# Nanobody edits at the surface of CysO

The target is CysO, a putative sulfur carrier protein from bacteria. The site is made largely of loops, bordered by a strand and a short helix, and it mixes acidic side chains with nonpolar surface.

Target sequence: MAVEVRIPTILRTYTGGAKAVAGDGGTLAEVIDDVESRHPGLKARLVEEAGLRRFVNVYVNDEDVRFTGGLGAPTADGDVVVVLPAVAGGC

Starting nanobody (VHH) sequence: QLQLVESGGGLVQAGGSLRLSCTASGSALGMGWFRQGPGKEREFVAYIRFSDGRTAYADSVKGRFTISRDNAKNTLYLQMNSLKSEDTAVYYCAANTGIGGNHGIVWGKGTRVTVSS

Modelled complex:
């Protein structure tokens, strides 16, 4: 069982319209790399040289990854990753 | 309300070791350490997820710091080895209680670590 990655509408052009994709890995970084291998261009929308882009919020099982390790945040089979644009949640 | 009490901070020479402790008054989904150096923003150091024991570390501390938990004592530890002057900071224990997502994060008051060169 893999990690489910839920994709915000603005990024679904990279997934052929899919609202969620599967990723494999023990960290958020590994999951993103695995998803990138099948959906080229998606990683660049999430990650910059210094880590996760500041305009992107990422949650693993409802925990904001900035509190659980950023790109090093732990993941396991059956986890749900939610990717949201930070501007869209801006209140 | 969950309360966190840190201890173990102090003055240590570069290359030395120190172990921080954090005792929690209740349960959490996971716990971690953050630090704030002089003139800097608070930054992530280490995290442990209680459901499966998986850990994460900031790149700057990987291989030198180890996070662990004693469930019987409800105590979180940070073993800090090979300390550098850049590790000088106030170290904060944090816990995710699972209430309200990020709004469920409880912070300790911090313990100061000073690494002399």
């Amino acid at each position: 069982m893999a990690v489910e990655v839920r994709i915000p509408t603005i990024l679904r052009t990279y997934t052929g319209g899919a609202k969620a994709v599967a990723g494999d890995g023990g960290t958020l970084a590994e999951v993103i790399d695995d998803v990138e291998s099948r959906h080229p261009g998606l990683k660049a929308r999430l990650v910059e040289e210094a880590g996760l882009r500041r305009f992107v919020n990422v949650y693993v099982n409802d925990e904001d990854v900035r509190f659980t390790g950023g790109l090093g945040a732990p993941t396991a089979d059956g986890d749900v990753v939610v990717v949201l644009p930070a501007v869209a949640g801006g209140c | 309300q969950l309360q966190l009490v840190e201890s173990g901070g102090g003055l240590v020479q570069a290359g030395g070791s120190l172990r921080l402790s954090c005792t929690a008054s209740g349960s959490a989904l996971g716990m971690g350490w953050f630090r704030q150096g002089p003139g800097k923003e608070r930054e992530f150091v280490a995290y442990i997820r209680f459901s499966d024991g998986r850990t994460a570390y900031a790149d700057s501390v990987k291989g030198r710091f180890t996070i662990s938990r004693d469930n019987a004592k409800n105590t979180l530890y940070l073993q800090m080895n090979s300390l550098k002057s850049e590790d000088t900071a106030v170290y904060y224990c944090a816990a995710n209680t699972g209430i309200g997502g990020n709004h469920g994060i409880v912070w300790g008051k911090g313990t100061r670590v000073t690494v002399s060169s």

Residues are numbered sequentially along each chain, not by an antibody scheme. All structures and outcomes here are computed predictions, plausible but untested by experiment.

At the start, the binder's F34, F44 and W107 lie against target F67, and F44 also meets target T68 and G69. Binder Y47 and N96 hydrogen-bond to target E63, binder R49 forms a salt bridge with target D79, and binder R54 rests on target P74 and A76. Each trial edits the working design, meaning the best binder so far, and is compared with it.

1. What does Y47T do, in the strand leading into CDR2? It makes a far poorer predicted binder. The tyrosine hydrogen-bonds to target E63 and lies against target T68 and P74, whereas the threonine variant has no reliable pose. Threonine keeps a hydroxyl but is probably too short to span these partners.

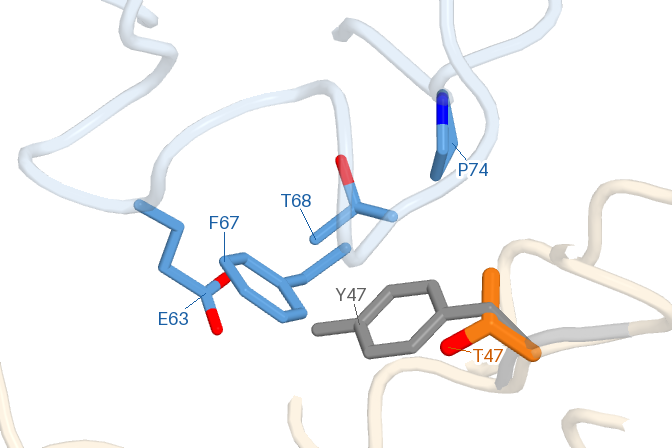
Y47T laid onto the earlier pose, with the old side chain gray, the new one orange and target E63, F67, T68 and P74 blue. Dashes in these pictures mark polar contacts in a single prediction; the text goes by what most predictions agree on, which may be fewer bonds.

2. How does L29Q+D52N, in CDR1 and CDR2, fare? The calculation strongly disfavors it. Binder L29 only grazes target E63, and binder D52 only grazes target A76, yet the variant cannot be placed with confidence. Such faint contacts do not explain the loss, and neither edit can be blamed alone.

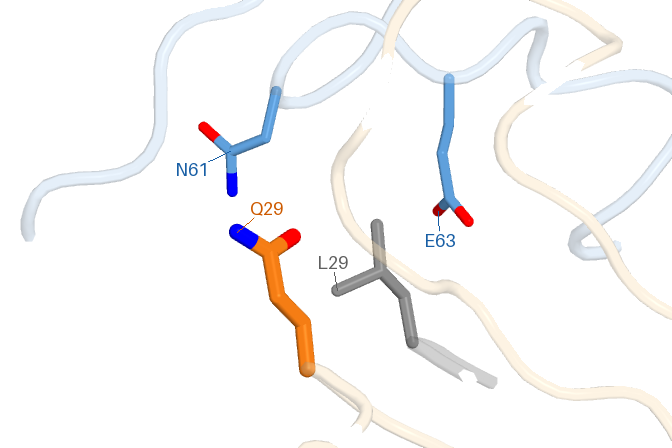
L29Q beside target N61 and E63.

3. Does S51R in CDR2 change predicted binding? It stays about the same, so the working design keeps serine. Serine has no lasting contact with the target, while arginine forms a salt bridge with target D79. That carboxylate already pairs with binder R49, so another positive partner may add little.

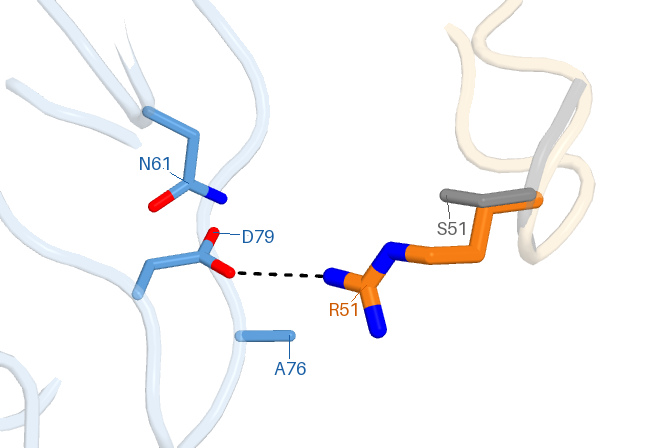
S51R with target N61, A76 and D79.

4. What follows from R49I, also in CDR2? The variant is far less likely to bind, by the model. Isoleucine cannot make arginine's salt bridge with target D79, and no dependable pose emerges. This suggests that the charge pair helps anchor the loop.

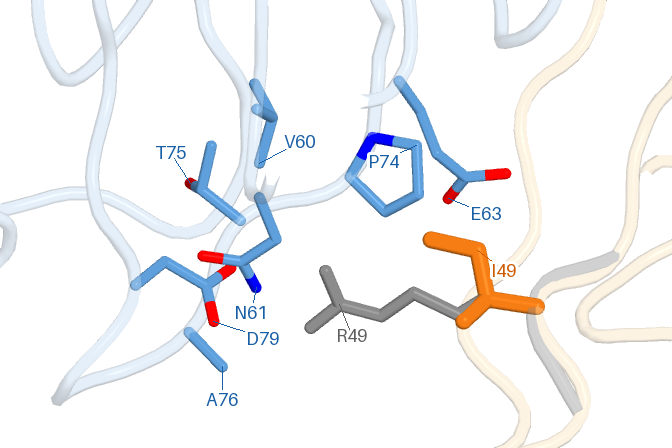
R49I laid onto the earlier pose, near target E63, P74 and D79.

5. What is the effect of A56Y, just after CDR2? The predicted effect is roughly neutral, and the edit is not kept. Alanine skims target T68, G69 and G72 through P74, while tyrosine settles against target T68 in a shifted pose. Binder R49 switches its salt bridge from target D79 to E63, binder I99 meets target Y59 and D62, and binder F44 leaves target T68 and G69. The gains and losses may cancel.

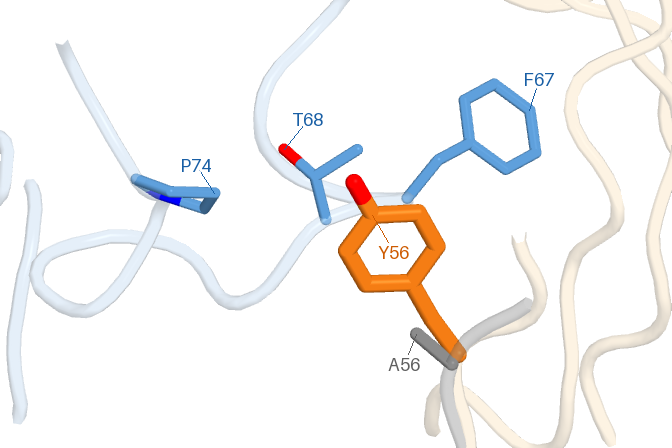
A56Y with target F67, T68 and P74, the old binder laid onto the new pose.

6. How does R49V compare with the working design? It is predicted to bind much more weakly. Valine has no charge to offer target D79, and the variant's placement is uncertain. As with isoleucine, a short, branched hydrocarbon seems unable to stand in for arginine's reach and polar tip.

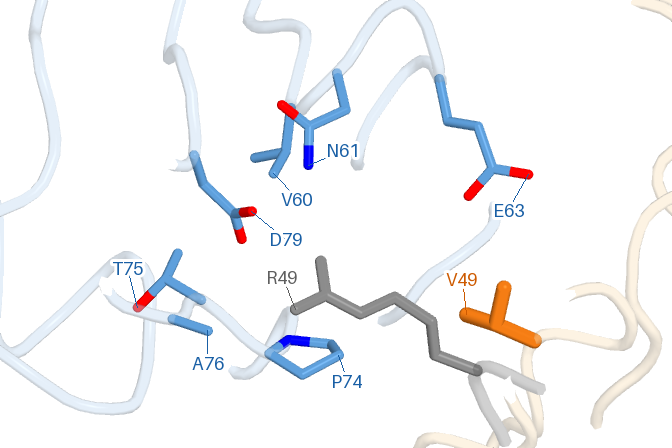
R49V among target residues including E63, P74 and D79.

7. What happens with G98F in CDR3? The result is a far better predicted binder, which becomes the working design. Glycine makes no stable contact, but phenylalanine lies against target D62, and binder H103 now meets target Y59 and D62. The ring probably adds contact surface, and replacing a flexible glycine may also steady the loop.

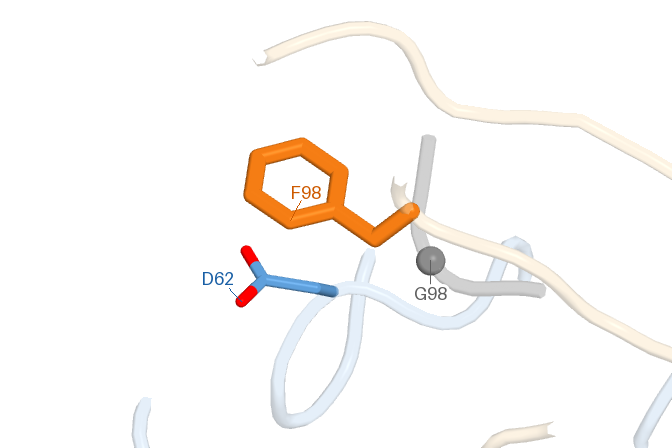
G98F beside target D62, the old binder laid onto the new pose.

8. What does R54M do in CDR2? The predicted effect is strongly negative. Arginine rests on target P74 and A76, while the methionine variant finds no trustworthy pose. Methionine is also long and flexible, so the loss hints that positive charge matters near this acidic site, even without a salt bridge.

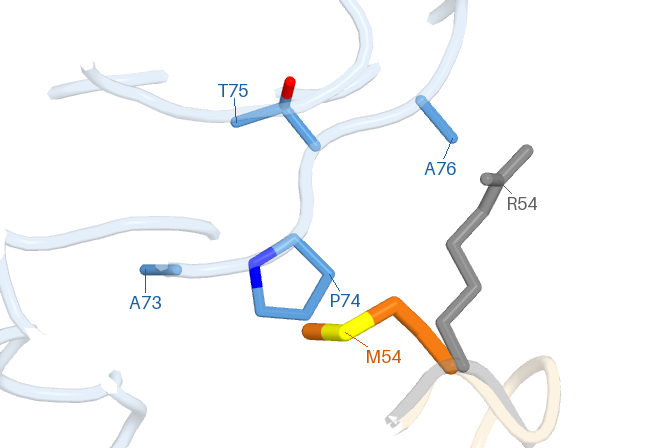
R54M laid onto the earlier pose, with target A73, P74, T75 and A76.

9. How does the model judge F98K? This variant is less likely to bind, by the model, so phenylalanine stays. Lysine exchanges the ring's packing against target D62 for a salt bridge with the same residue. An exposed charge pair competes with water, which may make it worth less than the ring's contact.

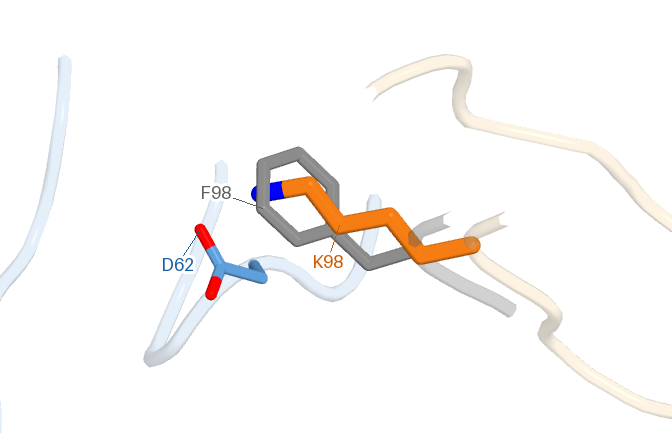
F98K next to target D62.

10. What comes of I105V, late in CDR3? It is predicted to bind more tightly and is carried forward. Both side chains touch target F67, so the contacts alone do not explain the gain. Valine is one carbon smaller and may fit more comfortably against that ring.

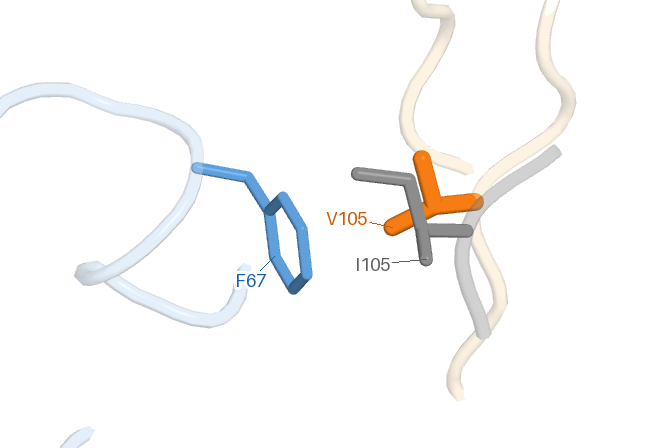
I105V beside target F67.

11. With V105 in place, how does F98K fare? It is a poorer predicted binder and is set aside. Lysine now both lies against target D62 and forms a salt bridge with it, and binder H103 gains a hydrogen bond to that residue's backbone. These additions apparently do not repay the loss of phenylalanine's broad, rigid ring.

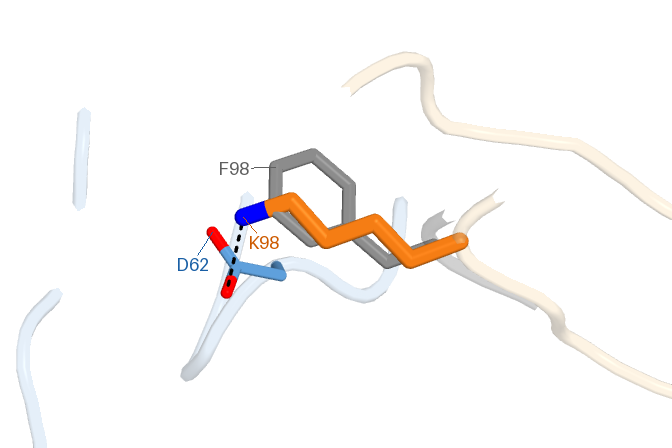
F98K with target D62.

12. What does V105M do at the same end of CDR3? The calculation disfavors it heavily. Valine sits against target F67, but with methionine the binder has no convincing placement. Together with the preference for valine over isoleucine, this suggests a tight space suited to a compact side chain.

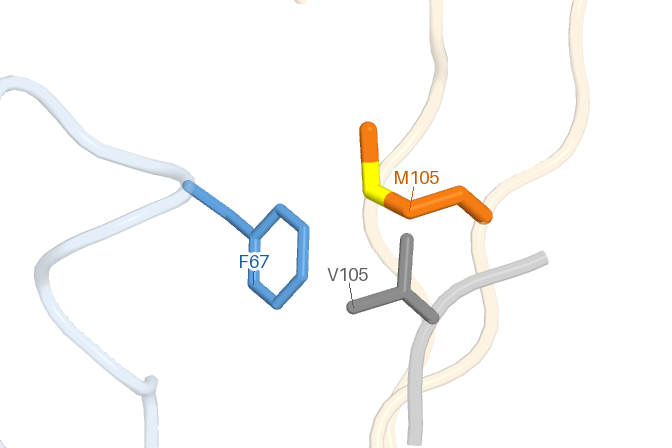
V105M next to target F67.

13. What is the outcome of S51R+N102R, in CDR2 and CDR3? The predicted effect is positive, and both edits join the working design. Neither old residue holds a steady contact. The new R51 leans on target N61, binder R102 still has no regular partner, and binder R49 gains a hydrogen bond to the backbone of target P74. Extra positive charge may suit the acidic surface. S51R alone is neutral in trial 3, but on a different background, so the credit belongs to the pair.

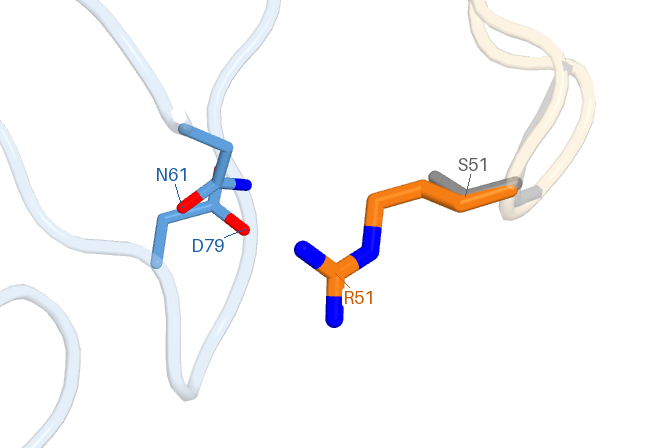
S51R with target N61 and D79.

14. Does R54K alter the prediction? Predicted binding is essentially unchanged, and arginine is retained. Lysine rests on target P74 and A76 just as arginine does. Set beside the methionine result, this suggests that the position needs a long, positive side chain, with either kind serving.

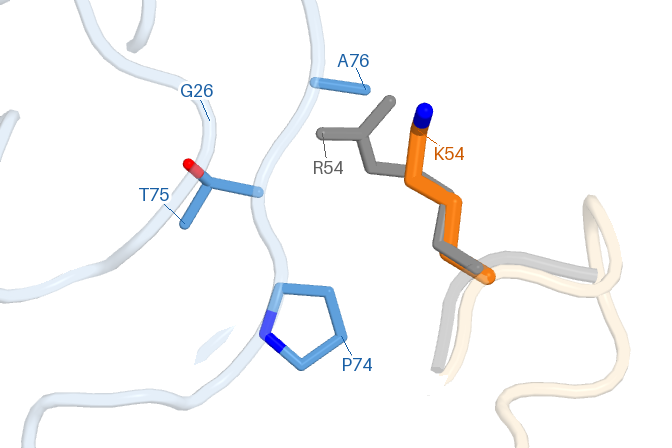
R54K near target G26, P74, T75 and A76.

15. How does L29F in CDR1 turn out? It is predicted to bind far more weakly. In the working design, leucine touches target D62 and E63, while phenylalanine keeps only E63. Binder G30 loses its backbone hydrogen bond to target E63, binder R49 its bond to target P74, and binder F98 its contact with target D62. Although binder H103 gains a hydrogen bond to the backbone of target D62, the bulkier ring seems to unsettle its surroundings.

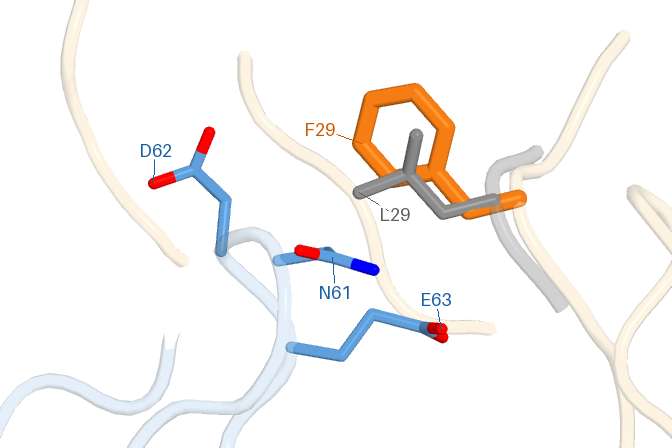
L29F beside target N61, D62 and E63.

16. What results from Y47H+R49Y? The pair gives a much poorer predicted binder. Histidine keeps the hydrogen bond to target E63 and adds one to the backbone of target F67, but leaves target P74. Binder Y49 lies against target E63, T68 and P74 and hydrogen-bonds to T68, giving up arginine's bonds to target D79 and the P74 backbone. Binder R54 moves from target P74 and A76 to pair with D79, and binder G30 loses its bond to target E63. New packing by binder F44 and A56 apparently cannot offset this rearrangement, for which neither edit can be singled out.

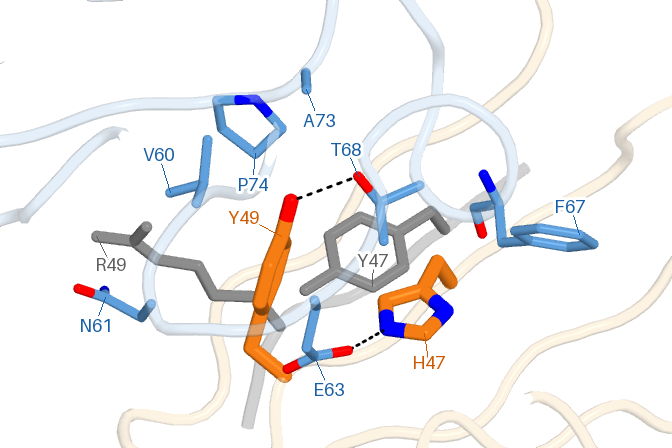
Y47H+R49Y among target residues including E63, F67, T68 and P74.

17. What about G30D+R49Y, in CDR1 and CDR2? The predicted effect is large and negative. Before the edits, the backbone of binder G30 bonds to target E63, and binder R49 holds target P74 and D79. Afterward, no pose is reliable. Aspartate might repel target E63, and tyrosine cannot make the salt bridge, but their shares of the loss are unknown.

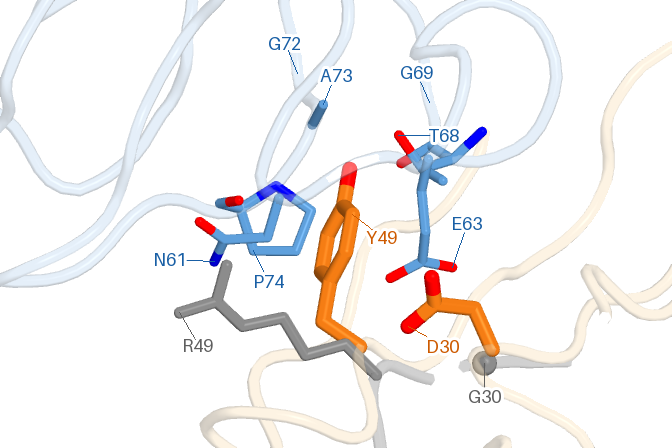
G30D+R49Y laid onto the earlier pose, near target N61, E63, T68 and P74.

18. How does R49Q fare? The calculation strongly disfavors it, so arginine remains. Glutamine only brushes target E63 and P74, losing the salt bridge with target D79 and the bond to the P74 backbone. Binder R54 takes over target D79 but leaves A76, binder Y47 trades target P74 for F67, and binder A56 meets target P74. Binder N96 also loses its hydrogen bond to target E63. Polarity without charge appears insufficient at position 49.

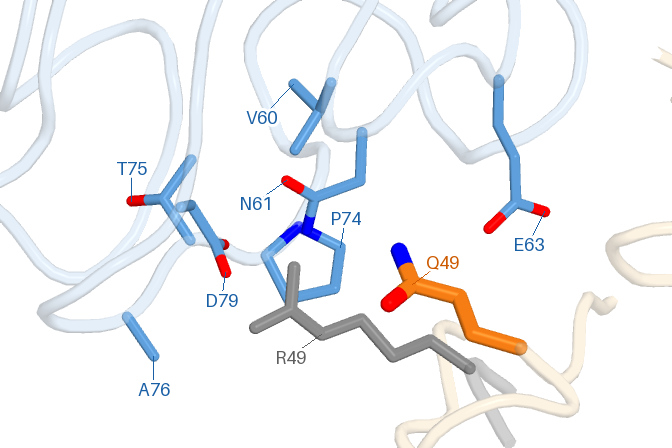
R49Q with target residues including N61, E63, P74 and D79.

The best design overall carries S51R+G98F+N102R+I105V. It is a far better predicted binder than the start, and its interface is modelled with confidence.

Final sequence: QLQLVESGGGLVQAGGSLRLSCTASGSALGMGWFRQGPGKEREFVAYIRFRDGRTAYADSVKGRFTISRDNAKNTLYLQMNSLKSEDTAVYYCAANTFIGGRHGVVWGKGTRVTVSS

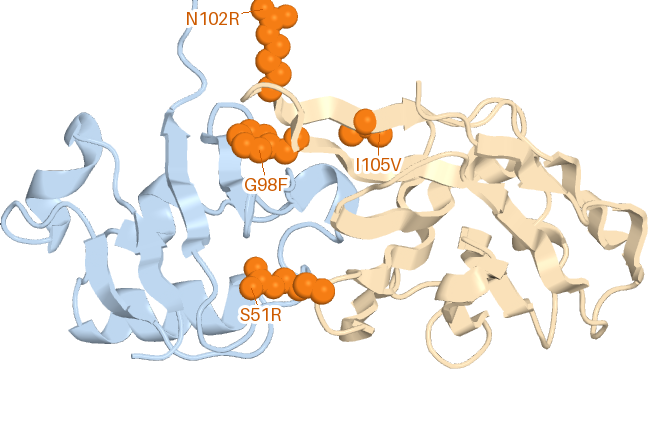
The whole final complex, with the target pale blue, the binder pale orange and the side chains that differ from the start as orange spheres.

Against this target, the predictions favor positive charge in CDR2. Binder position 49 is best served by arginine, which reaches both target D79 and the P74 backbone. Position 54 accepts arginine or lysine over target P74 and A76, and arginines at binder positions 51 and 102 are favored as a pair. Target E63 takes hydrogen bonds from binder Y47, N96 and the G30 backbone, with binder L29 fitted alongside.

The predictions also favor nonpolar side chains sized to their space. Phenylalanine at binder position 98 covers target D62, with binder H103 against target Y59 and D62. A compact valine at 105 joins binder F34 and W107 around target F67, while binder F44 lies on target T68 and G69, though these three aromatic binder residues are never varied.

The calculations argue against uncharged replacements at binder positions 49 and 54, a short side chain at 47, and bulkier or longer ones at 29 and 105. They also caution against judging an edit by a new salt bridge: lysine at 98 pairs with target D62, yet phenylalanine gives the better predicted binder.